Side-chain substitutions in a nanobody against an (S)-ureidoglycine aminohydrolase cupin domain-containing protein

The target is an (S)-ureidoglycine aminohydrolase cupin domain-containing protein, with this sequence: MSDRLIRFDKAAMEPETGAPDKAKVRSGRPTQKTWNFEDDGNGLFAGIWESSAGEWDVEYTEWEFFHILEGVSVLTEEGGEPVKLTAGDSFVIRPGFKGRWRVVEPTKKHYVVKV

The starting nanobody, numbered sequentially along its chain, is: QVQLQESGGGLVQAGGSLRLSCAASRSIVRPLSSNWYRQPPGMQRELVATIAENGSTNYADSVKGRFTISRDRARNTVYLQMNSLKPEDTGVYYCNAVSLFGLGSDRRNYWGQGTQVTVSS

Predicted starting complex, target first:
């Protein structure tokens, strides 16, 4: 595999593990894993994210594309209606989004983030 | 897990120069910014300089034109070049790195232990 073609191979790296800031957690004890496969040195990131069940506040200052691989989550913008996220769904979140992410069934996604 | 270590502080006469280094023990995953703060004697910690991932920089008014923040990605190191030092630049200088963890601007902050800079008249 060349430096210009990168496989998202979770077995080839240890994930970063953790949880949302406790002050942002509304319910549950979500734990998260992130495998970051792309970093261009200029704020472009891409990888795999997983989380166990829970709900926490989110506020985006970055741009994010994501595609749900499995699980069930619900994303709710402040003042807006809940949006269900399931396998095969793709979304873009633009900077300024403020709301909450609820993981109903352990959720996995591909992401691309630009800061 | 990531540890930041400052070095390069010391005693210097007014008008002199120092270069501070902040080495990270490993690459920071999804970095957002690197920062230098300082705490003058008896005062609160204040932001001195920022370098964002896109390369843009920002400086406190009190140091503009005299201080330059830079980084070496290969060495996981951020620098602060301090020229034309003044006694009011005396304080403990801390490096700080901010990364994106999780979703929605969930952030991790990493702090060094600080390095003393003393500028004599």
């Amino acid at each position: 595999m060349s430096d210009r073609l990168i496989r998202f191979d979770k077995a080839a790296m240890e994930p970063e593990t953790g949880a949302p800031d406790k002050a942002k957690v509304r319910s549950g004890r979500p734990t998260q894993k992130t495998w970051n496969f792309e970093d261009d040195g200029n704020g472009l990131f891409a990888g795999i994210w997983e989380s166990s069940a829970g709900e926490w506040d989110v506020e985006y200052t970055e741009w994010e594309f994501f595609h749900i691989l499995e699980g069930v989550s619900v994303l709710t913008e402040e003042g807006g209606e809940p949006v269900k996220l399931t396998a095969g769904d793709s979304f873009v979140i633009r900077p300024g989004f403020k709301g909450r992410w609820r993981v109903v069934e352990p959720t996995k996604k591909h992401y691309v983030v630009k800061v | 897990q990531v540890q930041l270590q400052e070095s390069g502080g010391g005693l210097v006469q007014a008008g002199g120069s120092l270069r501070l280094s902040c080495a990270a023990s490993r690459s920071i995953v999804r970095p957002l910014s690197s920062n230098w703060y300082r705490q003058p004697p008896g005062m609160q910690r204040e932001l001195v300089a920022t370098i964002a991932e896109n390369g843009s920089t920002n400086y406190a008014d009190s140091v503009k034109g005299r201080f330059t923040i830079s980084r070496d990605r290969a060495r996981n190191t951020v620098y602060l070049q301090m020229n034309s030092l003044k006694p009011e630049d005396t304080g403990v200088y801390y490096c700080n790195a901010v990364s994106l963890f999780g979703l929605g601007s969930d952030r991790r902050n990493y702090w060094g232990q600080g390095t003393q800079v003393t500028v004599s008249s």

Every structure and outcome here is a computed prediction, not a laboratory measurement.

Variant 1. The nanobody's glutamate 53 changes to tyrosine in CDR2, and leucine 103 to isoleucine in CDR3. The modelled interface improves. Glu53 sits near the similarly charged target Asp39, whereas Tyr53 packs against target Asn42, Gly43 and Val115, plausibly replacing repulsion with useful contact. Ile103 keeps the leucine's contacts with target Trp49 and Trp101 but trades Lys109 for Trp56. Either substitution may be responsible, and both carry forward into the working design.

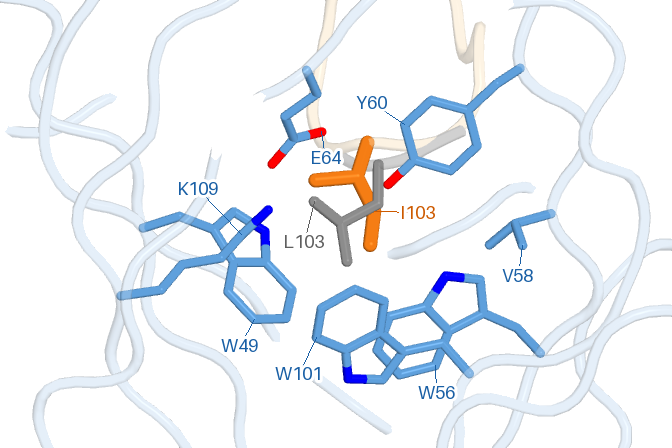
Leucine 103 to isoleucine near target Trp49, Trp56, Trp101 and Lys109, with the old side chain gray, the new one orange and target residues blue. Each close-up shows one of several predicted models, with close polar atoms joined by dashes; the discussion ignores those that don't recur across predictions.

Variant 2. Leucine 32 goes to phenylalanine in CDR1, and arginine 108 to threonine in CDR3. The pair is predicted to weaken binding greatly. Leu32 rests on target Val115, but the bulkier ring finds no stable partner. Position 108 makes only glancing contact with either side chain. The nanobody shifts, drawing its Arg30 off target Asn36 and Phe45 and its Tyr53 off Asn42. The working design is unchanged.

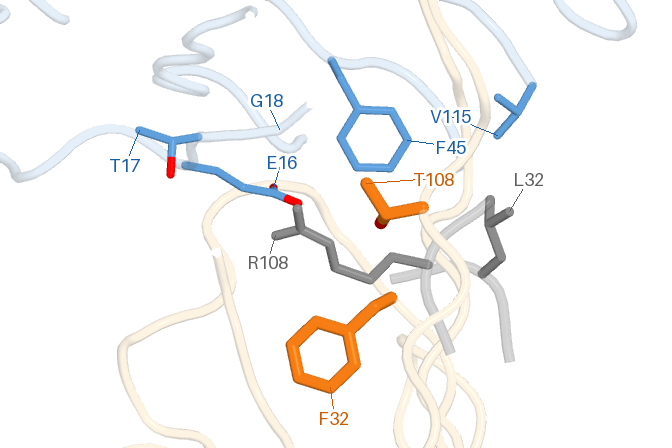
Leucine 32 to phenylalanine and arginine 108 to threonine, with target Glu16, Thr17, Gly18 and Val115.

Variant 3. Within CDR1, arginine 26 changes to tyrosine and proline 31 to arginine. The modelled interface deteriorates severely, and the pair is dropped. In the working design, Arg26 only grazes target Glu14, while Pro31 lies against target Phe45. A long, charged side chain may be a poor replacement for that compact ring, but the variant has no reliable placement from which to judge.

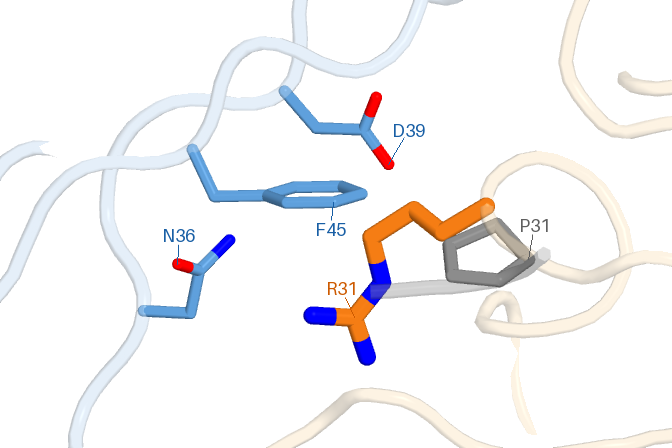
Proline 31 to arginine, laid onto the earlier design's pose, near target Asn36, Asp39 and Phe45.

Variant 4. In CDR3, serine 105 changes to arginine and aspartate 106 to tyrosine. Predicted binding is much weaker, so neither is kept. Ser105 hydrogen-bonds to target Glu59, Thr61 and Glu62, and Asp106 forms a salt bridge with target Lys24. The substitutions remove a small hydroxyl side chain and a complementary charge together, which may explain why the variant cannot be positioned with confidence.

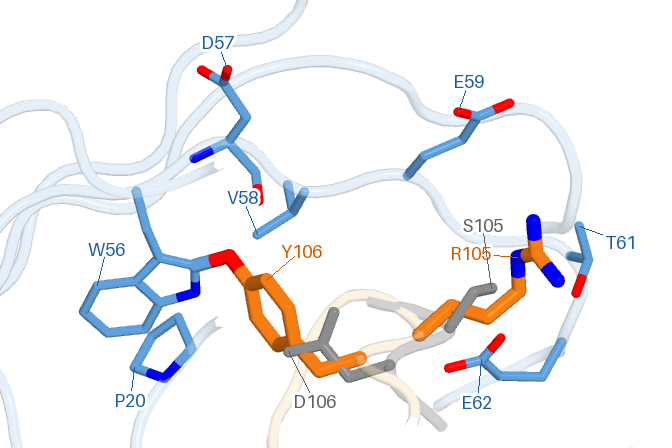
Serine 105 to arginine and aspartate 106 to tyrosine, with target Glu59, Thr61 and Glu62.

Variant 5. Arginine 30 in CDR1 and arginine 108 in CDR3 both change to tyrosine. The modelled interface deteriorates sharply, and the working design stands. Arg30 pairs with target Glu16 and packs against Asn36 and Phase-adjacent contacts aside, its flexible chain also lies on Phe45; Arg108 merely brushes target Thr17 and Gly18. Losing positive charge near Glu16 is a possible cause, although the variant yields no dependable binding geometry.

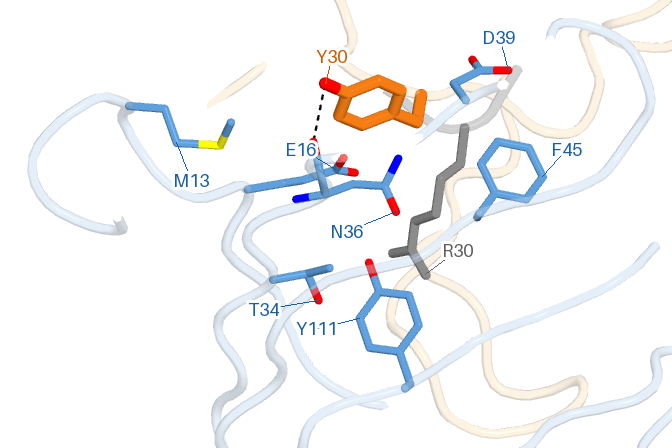
Arginine 30 to tyrosine among target Glu16, Asn36, Phe45 and Tyr111.

Variant 6. In CDR2, tyrosine 53 changes to asparagine and asparagine 54 to serine. This is predicted to weaken binding. Asn53 hydrogen-bonds to the backbone of target Asn42 and Gly43, and Ser54 makes a backbone hydrogen bond with target Gly41. However, the tyrosine's contact with Val115 disappears, and nanobody Val29 leaves target Asn36. The new bonds apparently do not repay the lost packing, and the variant is set aside.

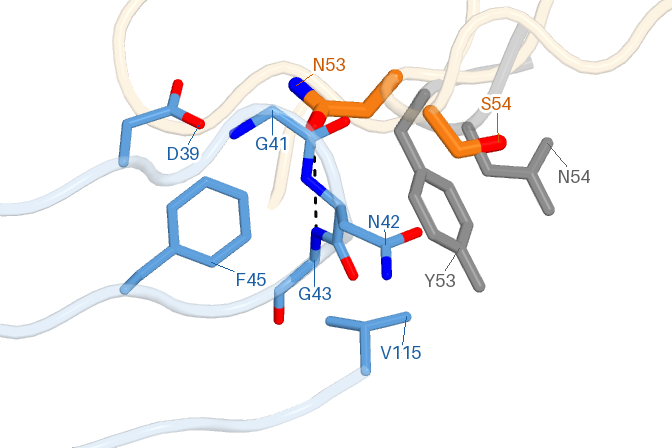
Tyrosine 53 to asparagine and asparagine 54 to serine, beside target Gly41, Asn42, Gly43 and Val115.

Variant 7. Tyrosine 53 in CDR2 and phenylalanine 101 in CDR3 both change to leucine. The modelled interface deteriorates. Leu53 retains target Asn42 but loses Gly43 and Val115. Where Phe101 lies along target Glu16, Thr17 and Gly18, Leu101 reaches only Glu16. Leucine is hydrophobic but lacks a ring's broad face, so it seems to cover these surfaces less well. Both aromatics stay.

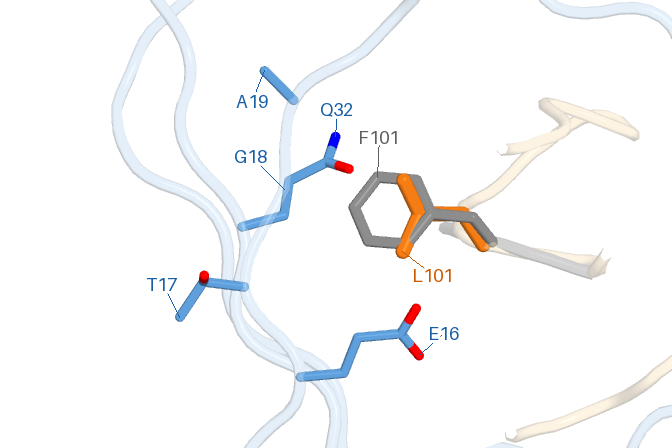
Phenylalanine 101 to leucine along target Glu16, Thr17, Gly18 and Ala19.

Variant 8. Arginine 30 goes to lysine in CDR1, and serine 105 to threonine in CDR3. Predicted binding weakens. Lys30 still packs against target Asn36 and Phe45 but lacks the salt bridge to Glu16. Thr105 keeps its bonds to target Glu59 and gains one to Lys24, yet loses those to Thr61 and Glu62. Even conservative changes can disturb polar geometry, and neither is retained.

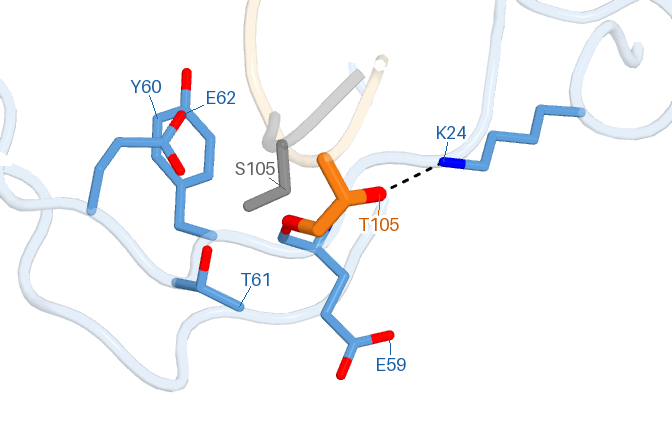
Serine 105 to threonine, with target Lys24, Glu59, Tyr60, Thr61 and Glu62.

Variant 9. In CDR1, valine 29 changes to tyrosine and proline 31 to leucine. The pair is predicted to strengthen binding. Val29 packs only against target Asn36, while Tyr29 also covers Pro15 and Glu16 and hydrogen-bonds to the backbone of Glu14. Leu31 touches target Phe45 more lightly than the proline does, and nanobody framework Arg73 exchanges a bond to target Gly41 for a salt bridge with Asp39. The tyrosine's reach is a plausible cause, though it is not tested alone. Both substitutions join the working design.

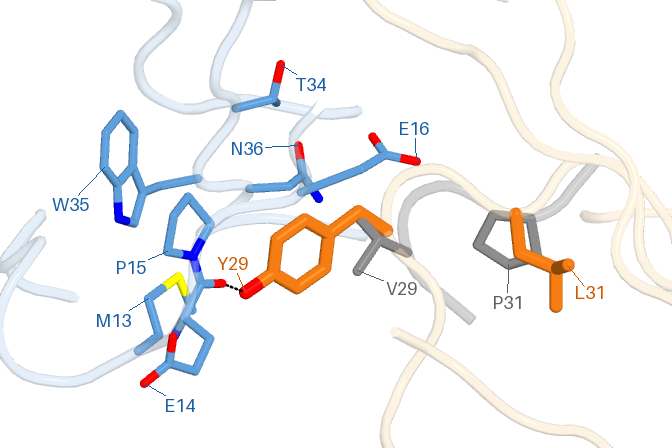
Valine 29 to tyrosine and proline 31 to leucine, with target Glu14, Pro15, Glu16 and Asn36.

Variant 10. Tyrosine 53 changes to asparagine in CDR2, and tyrosine 110 to arginine in CDR3. The modelled interface deteriorates. Asn53 again bonds to the backbone of target Asn42 and Gly43 while giving up Val115. Arg110 turns a hydrogen bond with target Glu16 into a salt bridge, but nanobody Arg108 loses its packing there, perhaps through competition for the same glutamate. The working design keeps both tyrosines.

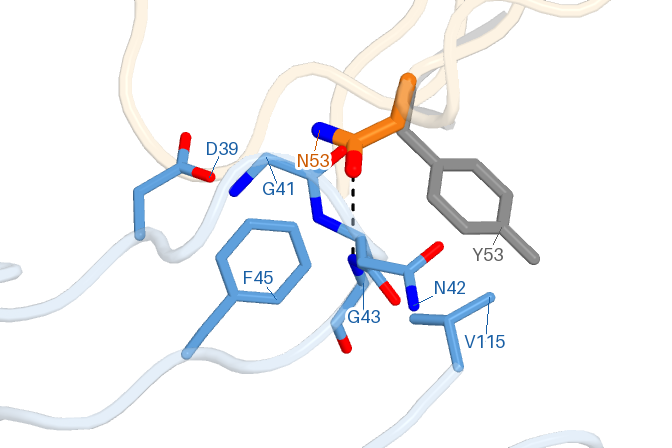
Tyrosine 53 to asparagine near target Gly41, Asn42, Gly43 and Val115.

Variant 11. In CDR1, tyrosine 29 changes to leucine and leucine 32 to proline. A large loss of binding is predicted, and the pair is discarded. Leucine cannot supply the hydrogen bond that Tyr29 makes to target Glu14. Proline restricts the backbone and may distort the loop where Leu32 meets target Val115. These remain conjectures, because no trustworthy arrangement of the complex emerges.

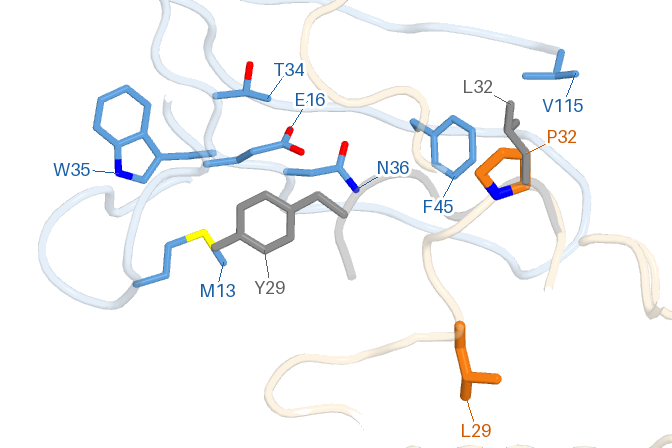
Tyrosine 29 to leucine and leucine 32 to proline, laid onto the earlier design's pose, with target Met13, Glu16, Asn36 and Val115.

Variant 12. Within CDR3, valine 98 changes to isoleucine and isoleucine 103 to threonine. The modelled interface improves. Thr103 gives up target Trp56 and Val58, keeps Trp49 and Trp101, and adds hydrogen bonds to Tyr60 and Lys109. Its methyl and hydroxyl groups appear to suit a site that is both aromatic and polar. Position 98 has no lasting target contact before or after, though an indirect effect is possible. Both substitutions enter the working design.

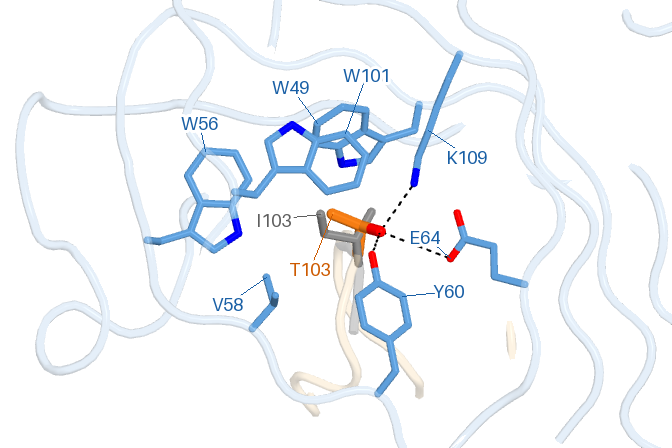
Isoleucine 103 to threonine among target Trp49, Tyr60, Trp101 and Lys109.

Variant 13. In CDR3, serine 99 changes to arginine and glycine 102 to aspartate. Predicted binding weakens greatly. Both original residues hardly touch the target, whereas Arg99 forms a salt bridge with target Glu16 and Asp102 hydrogen-bonds to Gln32 and Trp49. Elsewhere, nanobody Tyr29 loses target Glu14 and Pro15, Arg30 loses Asn36, and Asp106 approaches the negative target Asp21. The local gains seem to disturb the wider fit, and the variant is dropped.

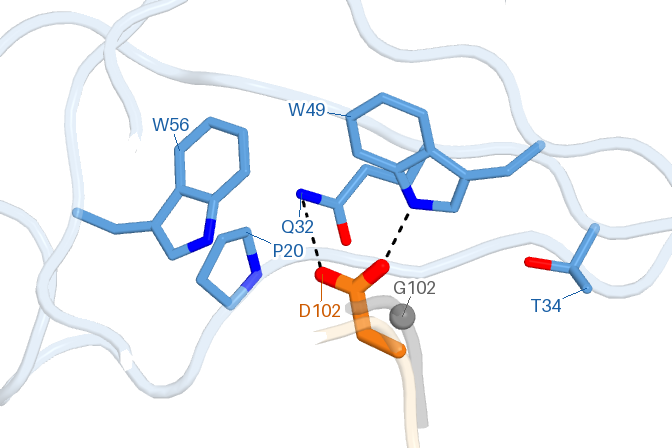
Glycine 102 to aspartate beside target Gln32, Thr34 and Trp49.

Variant 14. Glycine 104 changes to arginine and serine 105 to aspartate, both in CDR3. The modelled interface deteriorates badly. Arg104 gains a salt bridge with target Glu62 but lacks the glycine's backbone bond to Glu59. Asp105 abandons the serine's bonds to target Glu59, Thr61 and Glu62, possibly repelled by the glutamates, and keeps only a new backbone bond to Lys24. Nanobody Thr103 also loses its hydrogen bonds. The working design stands.

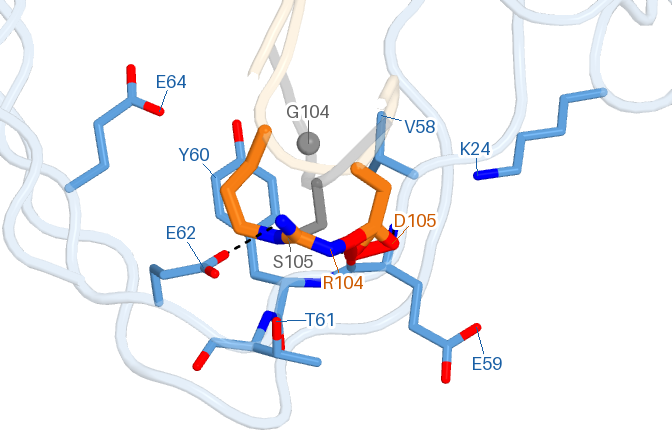
Glycine 104 to arginine and serine 105 to aspartate, with target Lys24, Glu59, Thr61 and Glu62.

Variant 15. Tyrosine 53 goes to isoleucine in CDR2, and glycine 102 to glutamate in CDR3. Together they are predicted to weaken binding substantially. Ile53 contacts target Gly41, Asn42 and Gly43 but misses Val115. Glu102 packs against target Gln32 and bonds to Trp49, while nanobody Tyr29 loses target Met13, Glu14 and Pro15. The resemblance to variant 13 suggests that an acidic side chain at 102 unsettles CDR1 from a distance. Neither substitution is kept.

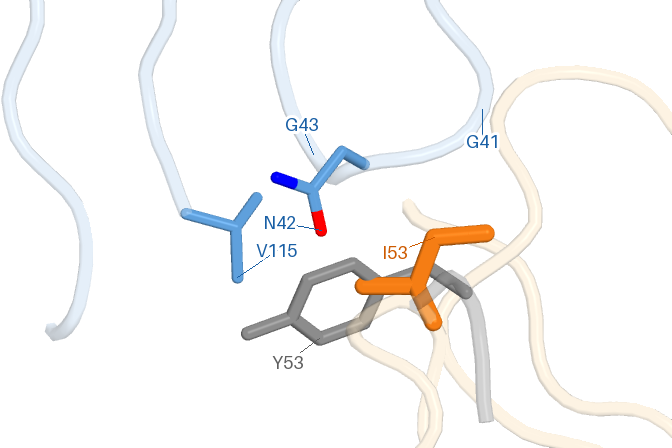
Tyrosine 53 to isoleucine near target Gly41, Asn42, Gly43 and Val115.

Variant 16. In CDR3, arginine 108 and tyrosine 110 both change to phenylalanine. The modelled interface deteriorates markedly. In the present working design, Arg108 forms a salt bridge with target Glu16 and bonds to the backbone of Thr17; Phe108 simply rests on Gly18. Position 110 only skims Glu16 with either ring. Losing the arginine's polar contacts is the likelier explanation, and the pair is set aside.

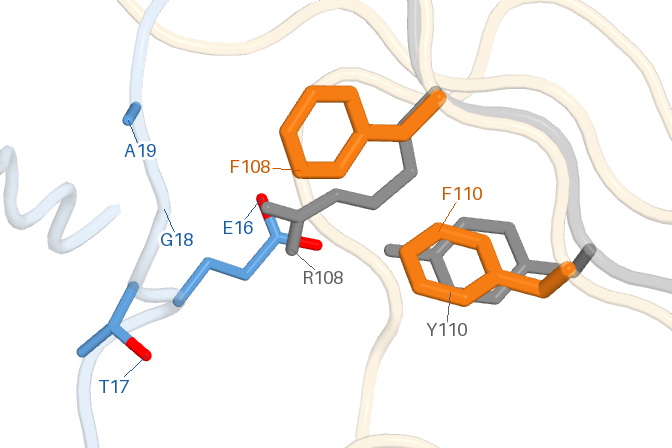
Arginine 108 to phenylalanine and tyrosine 110 to phenylalanine, with target Glu16, Thr17 and Gly18.

Variant 17. Tyrosine 53 changes to histidine in CDR2, and threonine 103 to tyrosine in CDR3. Predicted binding becomes far weaker. The smaller His53 ring keeps target Asn42 and Gly43 but not Val115. Tyr103 packs against target Trp49, Tyr60, Glu64 and Lys109, yet loses Trp101 and the threonine's hydrogen bonds. Nanobody Leu100 also leaves target Phe45, suggesting that the added bulk displaces the loop. Neither change carries forward.

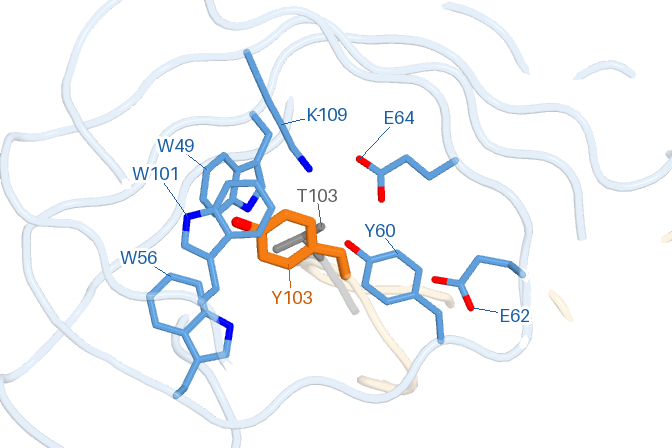
Threonine 103 to tyrosine among target Trp49, Tyr60, Glu64, Trp101 and Lys109.

Variant 18. Arginine 30 goes to methionine in CDR1, and leucine 100 to isoleucine in CDR3. The modelled interface deteriorates steeply. Met30 preserves the arginine's packing against target Asn36, Phe45 and Tyr111 and adds Val113, but carries no charge. Ile100 loses target Phe45, perhaps because it branches closer to the backbone. Nanobody Thr103, Ser105 and Arg108 also lose polar contacts with target Tyr60, Glu62 and Glu16, respectively. The variant is not kept.

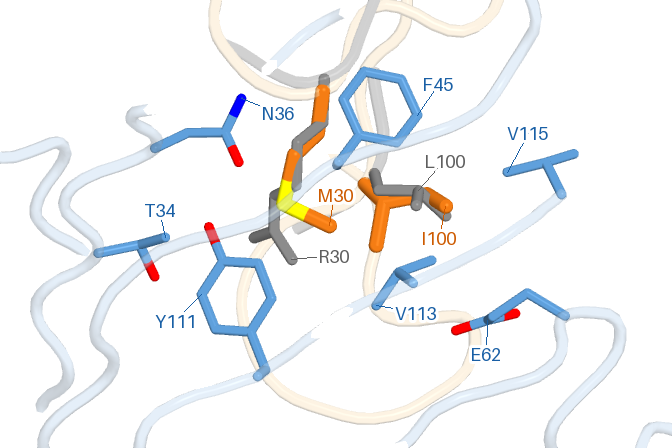
Arginine 30 to methionine and leucine 100 to isoleucine, with target Asn36, Phe45, Tyr111 and Val113.

The best design overall is variant 12, which carries Tyr29, Leu31, Tyr53, Ile98 and Thr103. Its interface is modelled with confidence and is predicted to bind much more strongly than that of the starting nanobody.

Its sequence is: QVQLQESGGGLVQAGGSLRLSCAASRSIYRLLSSNWYRQPPGMQRELVATIAYNGSTNYADSVKGRFTISRDRARNTVYLQMNSLKPEDTGVYYCNAISLFGTGSDRRNYWGQGTQVTVSS

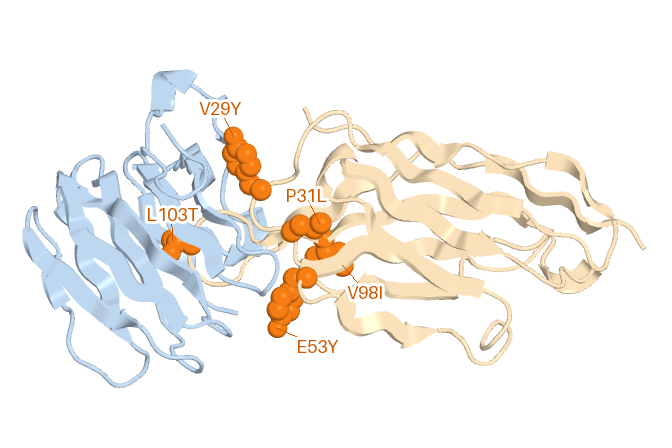
The final complex, with the target pale blue, the nanobody pale orange and the side chains that differ from the start as orange spheres.

Because the substitutions come in pairs, preferences at single positions are inferences. The predictions favor broad aromatic side chains at three nanobody positions: Tyr29 across target Met13 to Glu16, Tyr53 reaching from target Asn42 to Val115, and Phe101 along target Glu16 to Ala19. They also favor Leu32 against target Val115, with Leu100 and the long, positive Arg30 against target Phe45.

At the tip of CDR3, the predictions favor small residues: glycine at 102, threonine at 103 to combine tryptophan packing with hydrogen bonds, and Gly104 and Ser105 to bond along target Glu59 to Glu62. Complementary charges complete the interface, pairing nanobody Arg73, Asp106 and Arg108 with target Asp39, Lys24 and Glu16, respectively.

The predictions disfavor an acidic residue facing target Asp39, smaller replacements for the three aromatics, and large or charged side chains at nanobody positions 102 to 105. Above all, they disfavor new hydrogen bonds or salt bridges that come at the cost of established contacts elsewhere.